The binder covered two neighbouring patches on the sporulation protein Cse60: a largely acidic helix with the loop leading into it, and a mostly hydrophobic turn between two strands. The binder was an antibody Fv, with heavy (HC) and light (LC) variable domains. All structures and binding effects reported here were predicted, and none was measured.

Target sequence: MMKVKLFEESTSEYLEDAINDFLEKEDLLTIEEIKYQVTDIRAGLIFTALMLYEKNDRYYTKDVIDE

Starting design: VH: EVQLQQSGAELVKPGASVKLSCKASGYTFTDNAIYWVKQRPGQGPEWIGEIRPKTDKTKFNEKFKSKATLTVDKSSSTAYIQLSSLTSEDSAVYYCSSLIIDYKRATLDAYWGQGTTLTVSS VL: DVVMTQTPKFLLVSAGDRVTITCKASQSIYKDIAWYQQKPGQSPKLLIYYADVRHTGVPDRFTGSGYGTDFTFTISAVQAEDLAVYFCQQYLKSQRTFGGGTKLEIK

This is the structural model for those sequences.
């Protein structure tokens, strides 16, 4: 089932951390696309990412988990 | 009202360790990084490192990576810095601080604790 | 690391004088710079952010300008109560680096 996740952070380092935290917390993911955008709000730059992803079934991924 | 309340002055001997605290109130503790600053007379402030309470993730100025350890206690909304192997070079005022950006209003607020004076003396 | 080089280190002026302080960043920080006032014995107070936006309640005599690497902070007519150390801070990067500070004294 296709899902989206929006990330918004005040630095690029925080954005990277947020994305990696999501990926570490969520097993069984297929990432289809990540769109990256930097916007100048009048307090500073805001760093955003929109992730399009699919969350796989545990049964399905168990059949695929082969080293 | 956002407040960062720091622990009291410390006088310690060389070679010891010390743990300083910063209690946050008036905002959601887990939403923002808390960073620490060292300030000595006649020198500019130095960013030591930060901790994000939600994830316990830390980042450090390379100069302080082996000197400082950062932790949080989420239940008391308190951040800590532990300074190890103290020398006279560690004598300074230490601040906790947080920068908070409101993306909707496009505003920035900067919050600072009152500072903790650390004196390392024989 | 983004290095912030602040000048001058010290100013002695008369009340009513115009004060100019500069910060130069070692790489572009766009407008992600803040200016602080630190009065003796106090913690820093935010005056300016986004290079030129005054924080709430800050008097109009305090102004800032700049983009990229070169930034200026100005006090248009110094008052006795402005005795403080002033410093810049970049906030583009997570490592919030500071200028070395400018001590302002009034005759």
């Amino acid at each position: 089932m296709m899902k989206v996740k929006l990330f918004e952070e005040s630095t690029s380092e925080y954005l990277e951390d947020a994305i990696n935290d999501f990926l570490e917390k969520e097993d069984l993911l297929t990432i289809e696309e990540i769109k990256y955008q930097v916007t100048d709000i009048r307090a500073g730059l805001i760093f955003t990412a929109l992730m399009l992803y699919e969350k796989n079934d545990r049964y399905y991924t168990k059949d695929v988990i082969d080293e | 009202e956002v407040q960062l309340q720091q622990s009291g002055a410390e006088l310690v001997k060389p070679g010891a360790s010390v743990k300083l605290s910063c209690k946050a109130s008036g905002y959601t503790f887990t939403d923002n990084a808390i960073y620490w600053v060292k300030q000595r007379p006649g020198q500019g402030p130095e960013w030591i490192g930060e901790i994000r309470p939600k994830t316990d993730k830390t980042k450090f100025n390379e100069k302080f990576k082996s000197k400082a350890t950062l932790t949080v206690d989420k239940s008391s909304s308190t951040a800590y810095i532990q300074l190890s192997s103290l020398t006279s070079e560690d004598s300074a005022v230490y601040y906790c601080s947080s920068l908070i950006i409101d993306y909707k209003r496009a505003t920035l607020d900067a919050y600072w604790g009152q500072g903790t004076t650390l004196t390392v003396s024989s | 690391d983004v290095v912030m080089t602040q000048t001058p280190k010290f100013l002695l002026v008369s009340a009513g004088d115009r004060v100019t302080i500069t910060c130069k960043a070692s790489q572009s920080i766009y407008k992600d710079i803040a200016w602080y006032q630190q009065k003796p014995g106090q913690s820093p107070k935010l005056l300016i952010y986004y290079a030129d936006v005054r924080h709430t309640g800050v008097p109009d005599r305090f102004t800032g300008s700049g983009y990229g690497t070169d930034f200026t902070f100005t006090i248009s007519a110094v008052q006795a109560e402005d005795l403080a150390v002033y410093f810049c801070q970049q906030y583009l990067k997570s490592q919030r680096t500071f200028g070395g500070g400018t001590k302002l004294e009034i005759k």

Numbering runs sequentially along each chain rather than following an antibody scheme, and residues without an HC or LC label belong to the target. At the start, HC CDR-H2 faced Tyr14, Asp17 and Asp21 on the helix and also reached Glu9. The LC loops and HC CDR-H3 surrounded the turn, from Asp40 to Phe47.

For the LC D32F and LC L92F variant, we expected binding to be weaker than the starting design's. LC Asp32 had hydrogen-bonded to the backbone of Leu45, whereas phenylalanine could only pack against Gly44 and Leu45. LC Phe92 kept the leucine's contact with Leu45 but lost Phe47, and HC Lys59 let go of the helix. Two new rings beside one small turn may have crowded each other.

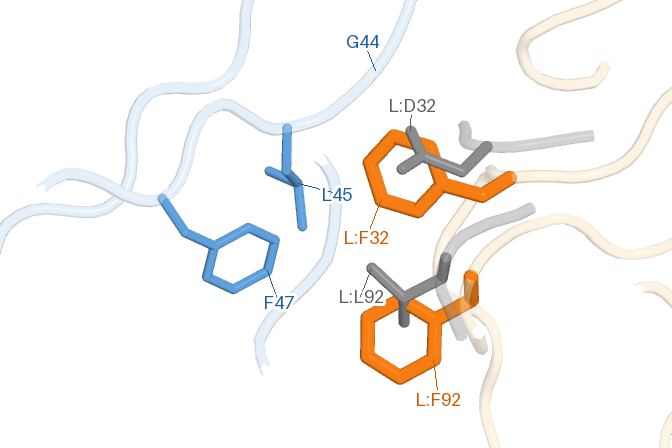
LC D32F and LC L92F beside Gly44, Leu45 and Phe47, with old side chains in gray, new ones in orange and target residues in blue. These views use one predicted model apiece and draw its polar contacts as dashes; the description keeps to bonds found in a majority of the models.

HC Y103E with LC S94Y gave essentially no change in predicted binding, and the starting design was retained. HC Glu103 still lay against Ile41 and Ile46, but it lost the tyrosine's hydrogen bond to the Ser10 backbone and put a negative charge near Glu8. LC Tyr94 added Glu13 to the serine's contact with Tyr14, and LC Lys93 formed a salt bridge with Glu13. Gains and losses may have cancelled.

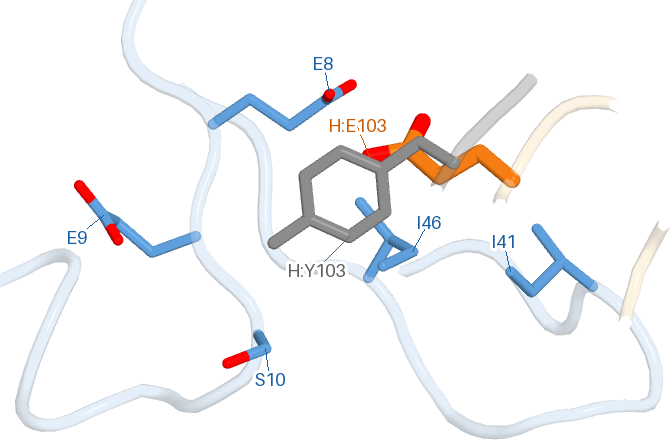
HC Y103E with Glu8, Ser10, Ile41 and Ile46.

Set against the starting design, the HC E50P and LC D32N variant was predicted to bind more weakly. HC Glu50 had packed against Tyr14 and hydrogen-bonded to it, while proline, with no polar side chain, only grazed it. LC Asn32 likewise made little of the aspartate's contacts with Gly44 and Leu45. A new hydrogen bond from HC Tyr35 to Tyr14 apparently did not make up for loosening both patches.

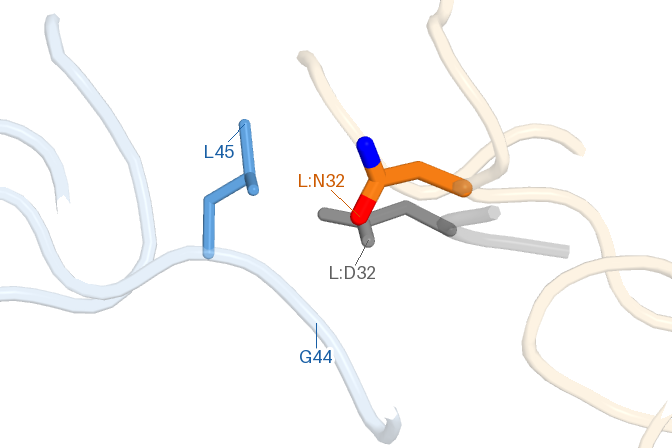
LC D32N next to Gly44 and Leu45.

With HC T55K and HC A106W, modelled binding to the target deteriorated. Both edits added contacts: HC Lys55 formed a salt bridge with Asp21, which threonine had hardly reached, and HC Trp106 touched Ile41 as well as the alanine's partner, Arg42. However, HC Lys59 lost its packing on Tyr14 and its salt bridge with Asp17. The larger side chains may have shifted the fit, trading old contacts for new.

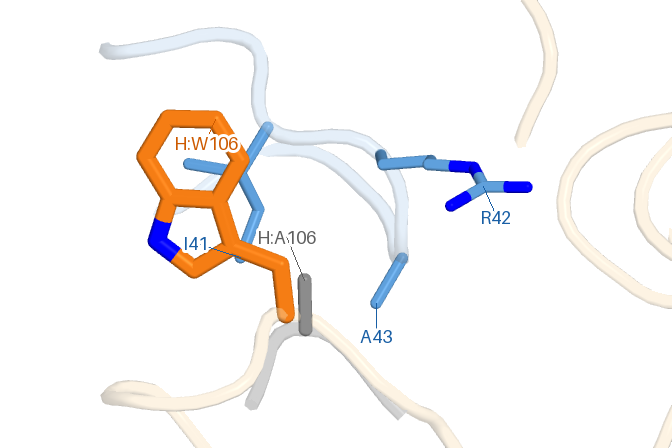
HC A106W alongside Ile41, Arg42 and Ala43.

For LC Y30F with LC Y91R, we expected weaker binding than the starting design's. LC Phe30 rested on Leu45 as the tyrosine had. The clearer change was in CDR-L3, where LC Tyr91 had packed against Ala43 and hydrogen-bonded to its backbone, and arginine kept neither interaction. A flexible, charged side chain was plausibly a poor replacement for a ring holding its hydroxyl against the turn.

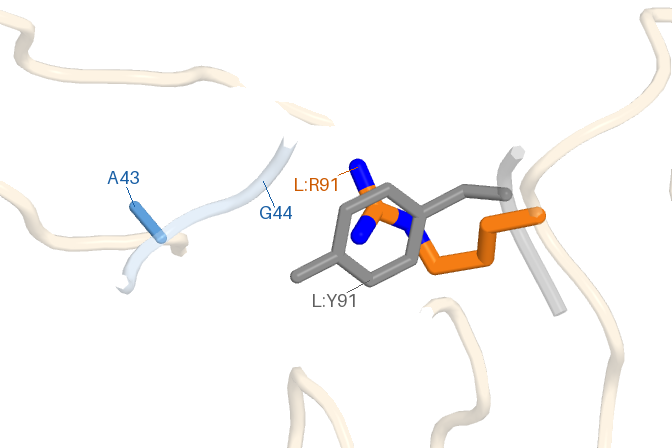
LC Y91R near Ala43 and Gly44.

HC A106Y with LC Y50E made a far worse predicted binder, with no reliable placement on the target. LC Tyr50 had hydrogen-bonded to Asp40 and lain across Arg42, Ala43 and Gly44. Glutamate would remove that flat surface and could repel Asp40, while a tyrosine at HC 106 might crowd the spot where alanine had met Arg42.

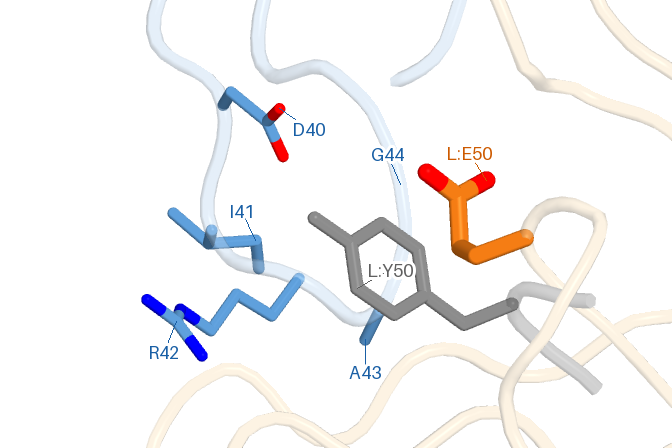
LC Y50E and the target stretch from Asp40 to Gly44.

Against the starting design, the LC Y30E and LC R96P variant was predicted to bind far more weakly, and its position on the target was uncertain. LC Tyr30 had covered Leu45, a hydrophobic partner ill suited to a carboxylate. LC Arg96 had only brushed Ser10, Thr11 and Tyr14, but proline there removed a positive charge near an acidic surface and may have distorted CDR-L3.

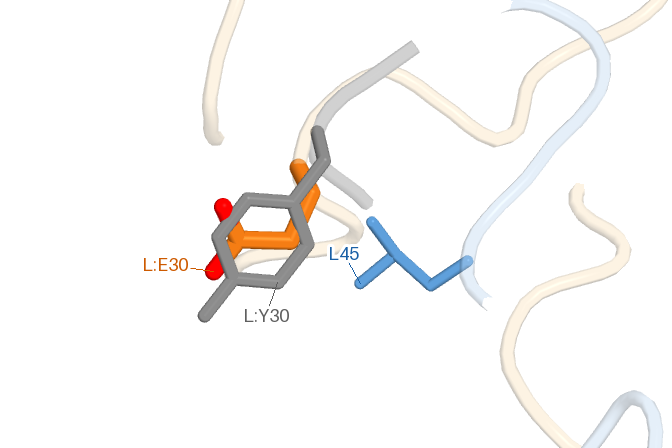
LC Y30E beside Leu45.

With LC D32V and LC K93R, modelled binding improved, and this became the best design so far. LC Val32 gave up the aspartate's backbone hydrogen bond and Gly44 contact for compact hydrophobic packing against Leu45. LC Arg93 lay along Glu13 and formed a salt bridge with it, where lysine had made only glancing contact. LC Ser94 also gained a backbone hydrogen bond to Glu13, and LC Asp52 paired with Arg42. Both edits suited their partners chemically, so the credit could not be divided.

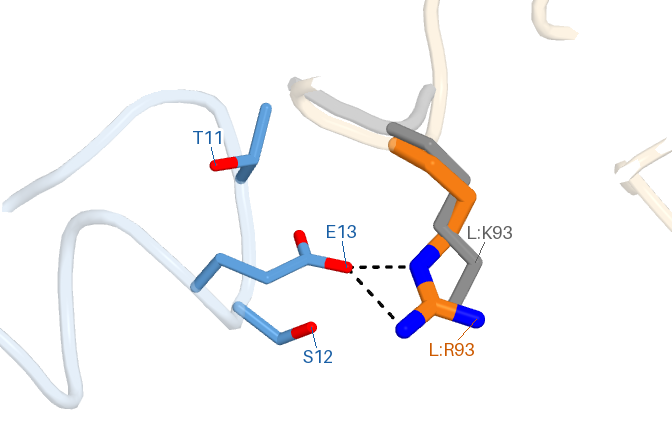
LC K93R with Thr11, Ser12 and Glu13.

For LC Y50H with LC L92F, we expected stronger binding than that of the best design so far, and both edits were carried forward. The smaller LC His50 preserved the tyrosine's hydrogen bond to Asp40 and its packing from Arg42 to Gly44, though it no longer packed on Asp40 or Leu45. LC Phe92 spanned Leu45 and Phe47, where leucine had by then reached only Phe47. L92F had earlier been part of a weaker design, so its value may have depended on having valine rather than phenylalanine at LC 32.

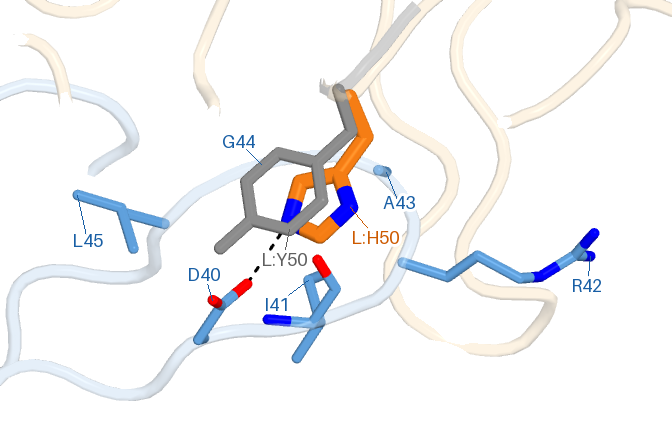
LC Y50H against the target residues from Asp40 to Leu45.

HC A106L with LC R96D gave a worse predicted binder. HC Leu106 reached Ile41, whereas alanine now only skimmed Arg42 and Ala43. LC Asp96 lost even the arginine's faint contacts with Ser10, Thr11 and Tyr14. These small changes did not explain the result, although reversing a charge near the acidic helix may have contributed.

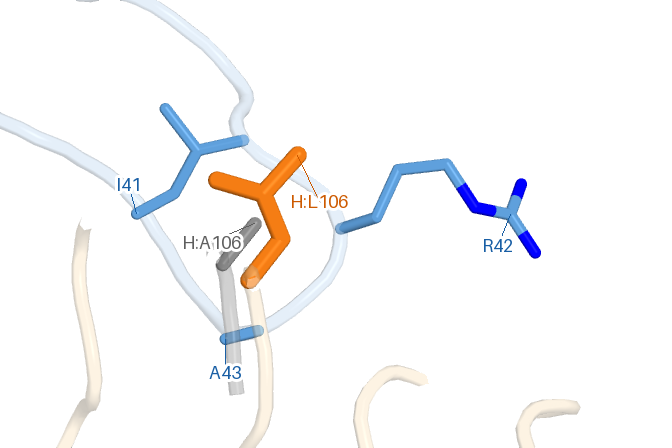
HC A106L near Ile41, Arg42 and Ala43.

Compared with the best design so far, the HC R105K and LC F92Y variant was predicted to bind about the same, and it was not kept. HC Arg105 had made no lasting contact, and lysine only grazed Arg42. LC Tyr92 covered Leu45 and Phe47 just as phenylalanine had, suggesting that either ring would serve.

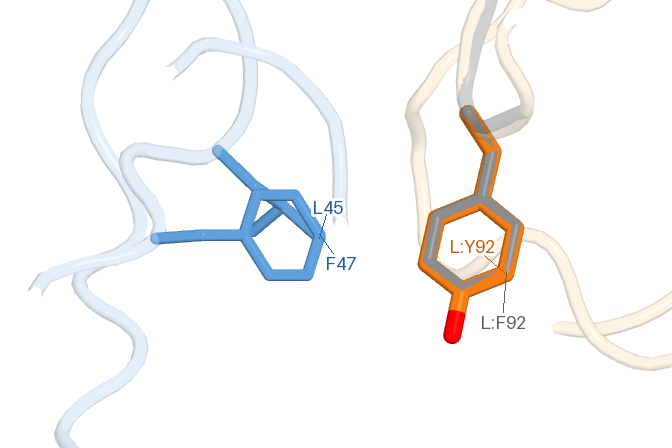
LC F92Y with Leu45 and Phe47.

With HC Y103D and LC F92D, modelled binding deteriorated sharply. HC Asp103 lost the tyrosine's packing on Ile41 and Ile46 and brought a like charge close to Glu8. The longer glutamate tried earlier had also approached Glu8 but kept that packing. LC Asp92 lost Phe47 and scarcely reached Leu45, and the salt bridge from LC Arg93 to Glu13 broke. Short, charged side chains apparently could not replace rings on this hydrophobic surface.

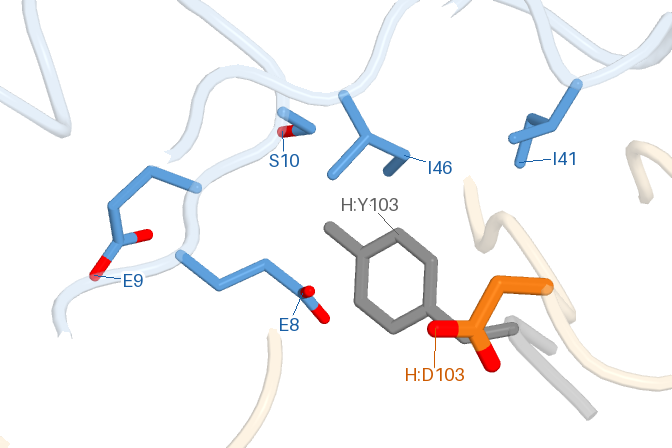
HC Y103D among Glu8, Ser10, Ile41 and Ile46.

For LC Y30L with LC Y91W, we expected binding to be much weaker than that of the best design so far. LC Leu30 fell short of the tyrosine's packing on Leu45. LC Trp91, like arginine before it, lost both the packing and the backbone hydrogen bond at Ala43. Hydrophobic character alone seemed insufficient without the tyrosines' shape and reach.

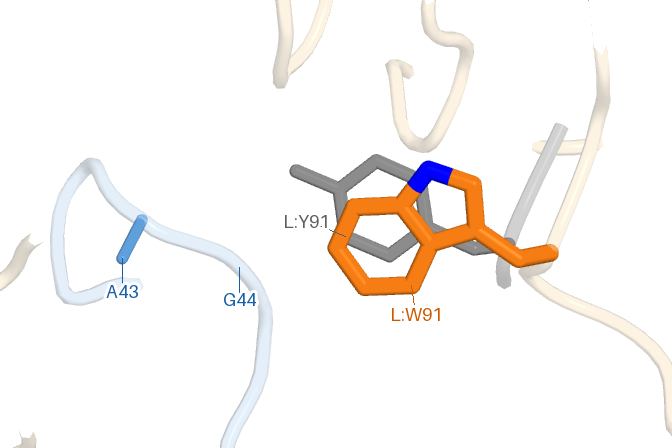
LC Y91W beside Ala43 and Gly44.

HC A106P with LC S94Q made a better predicted binder, which became the best design so far. HC Pro106 packed against Ile41, replacing the alanine's faint contacts with Arg42 and Ala43. Tryptophan and leucine had also reached Ile41 in weaker designs, so any benefit from proline might have come from its compactness or from stiffening CDR-H3. LC Gln94 kept the serine's contacts with Glu13 and Tyr14 but lost a hydrogen bond to Thr11, and HC Lys59 released the helix. The contacts alone did not account for the gain.

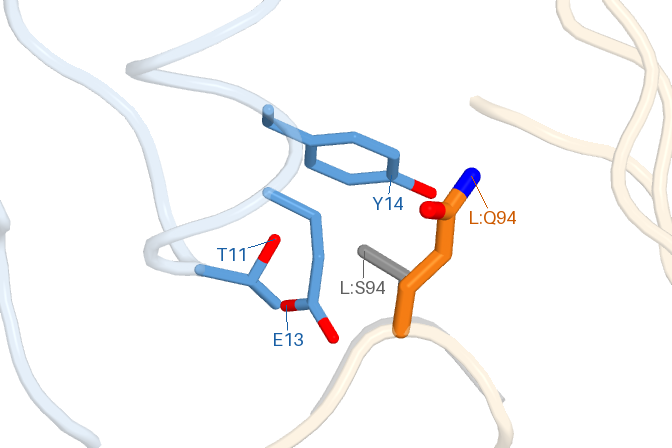
LC S94Q with Thr11, Glu13 and Tyr14.

Set against the best design so far, the HC A33F and LC D52G variant was predicted to bind far more weakly. HC Phe33 packed on Tyr14, which alanine had hardly reached. HC Arg52, which by then lay against Tyr14 and paired with Asp17, lost both and turned to Glu9, perhaps displaced by the ring. Neither aspartate nor glycine at LC 52 held a steady contact at this stage, though glycine could have loosened CDR-L2.

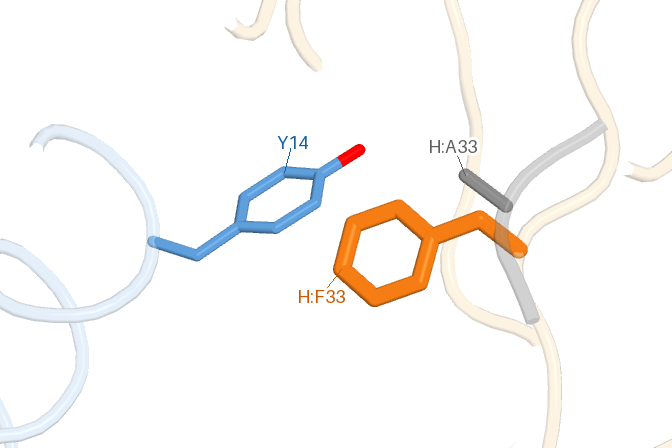
HC A33F next to Tyr14.

With HC R52E and LC R96L, modelled binding fell steeply, and no dependable pose emerged. Glutamate at HC 52 would put a negative charge where arginine had paired with Asp17 and lain against Tyr14. LC Leu96 removed a second positive charge, one that had sat lightly by Thr11 and Tyr14. Both changes probably made the binder less complementary to the acidic helix.

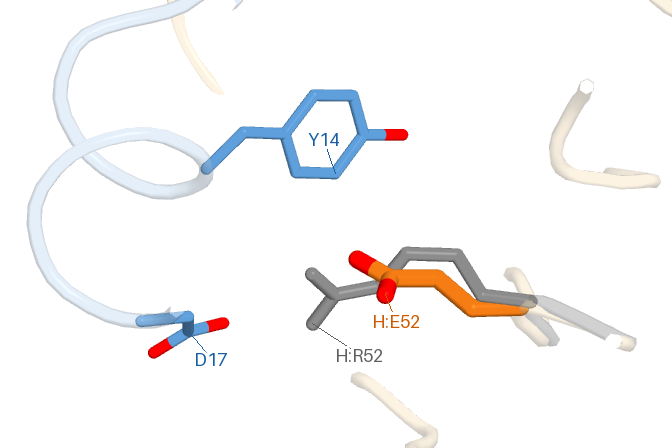
HC R52E near Tyr14 and Asp17, with the variant laid onto the earlier design's pose.

For LC R93N with LC Q94S, we expected much weaker binding than that of the best design so far. Shorter and uncharged, LC Asn93 lost the arginine's salt bridge and packing at Glu13. LC Ser94 kept Tyr14 but also let go of Glu13, and LC Tyr30 slipped off Leu45. Serine had held Glu13 in earlier designs carrying LC Arg93, which made the loss of arginine the likelier cause.

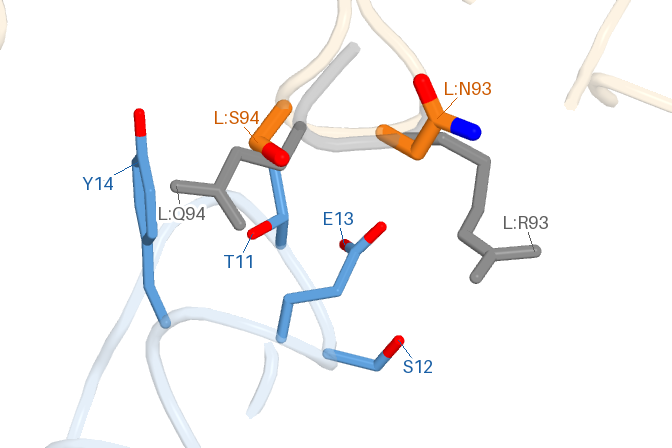
LC R93N and LC Q94S along Thr11, Ser12, Glu13 and Tyr14.

HC L108D with LC D52N gave a far worse predicted binder that could not be placed with confidence. HC Leu108 had only brushed Ala43, and LC Asp52 had no steady partner, so direct contacts offered little explanation. A charge in place of the leucine may have unsettled CDR-H3, or the aspartate may have helped by shaping CDR-L2 or offsetting the charge of Arg42.

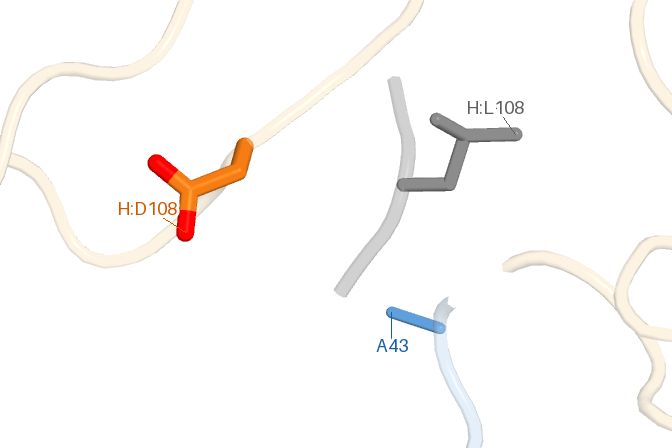
HC L108D near Ala43, with the variant laid onto the earlier design's pose.

The best design overall carried HC A106P with LC D32V, Y50H, L92F, K93R and S94Q. It was predicted to bind far better than the starting design, with a confidently modelled interface.

Final design: VH: EVQLQQSGAELVKPGASVKLSCKASGYTFTDNAIYWVKQRPGQGPEWIGEIRPKTDKTKFNEKFKSKATLTVDKSSSTAYIQLSSLTSEDSAVYYCSSLIIDYKRPTLDAYWGQGTTLTVSS VL: DVVMTQTPKFLLVSAGDRVTITCKASQSIYKVIAWYQQKPGQSPKLLIYHADVRHTGVPDRFTGSGYGTDFTFTISAVQAEDLAVYFCQQYFRQQRTFGGGTKLEIK

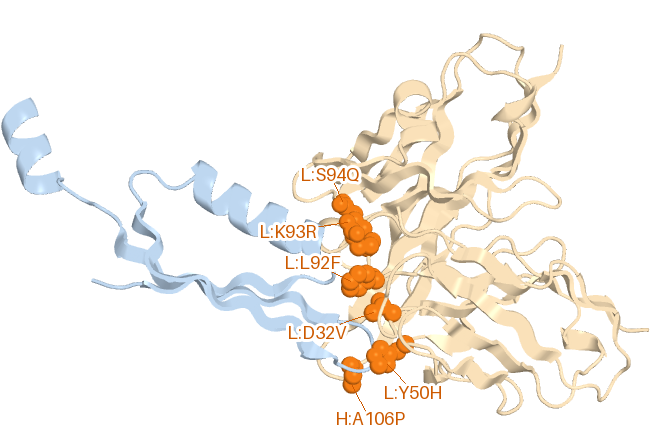
The whole final complex, with the target in pale blue, the binder in pale orange and side chains that differ from the start as orange spheres.

Because every design changed two residues, the preferences at single positions remained inferences. On the helix, the predictions favored positive side chains facing the acids: LC Arg93 at Glu13, HC Arg52 at Asp17 and HC Lys57 at Asp21. Tyr14 was held by a hydrogen bond from HC Glu50, with packing from HC Arg52 and LC Gln94.

On the turn, they favored well-fitted hydrophobic contact: tyrosine at LC 30 and compact valine at LC 32 against Leu45, phenylalanine or tyrosine at LC 92 across Leu45 and Phe47, HC Tyr103 on Ile41 and Ile46, and proline at HC 106 beside Ile41. LC His50 and LC Tyr91 secured the turn with hydrogen bonds to Asp40 and the Ala43 backbone.

The predictions disfavored acidic side chains at LC 30, LC 50, LC 92 and HC 52, aspartate at HC 103, and extra bulk at HC 33 or HC 106. Every design that replaced LC Arg96, LC Asp52 or HC Leu108 also fared worse, so sparse contact with the target was not a good reason to treat a position as free to change.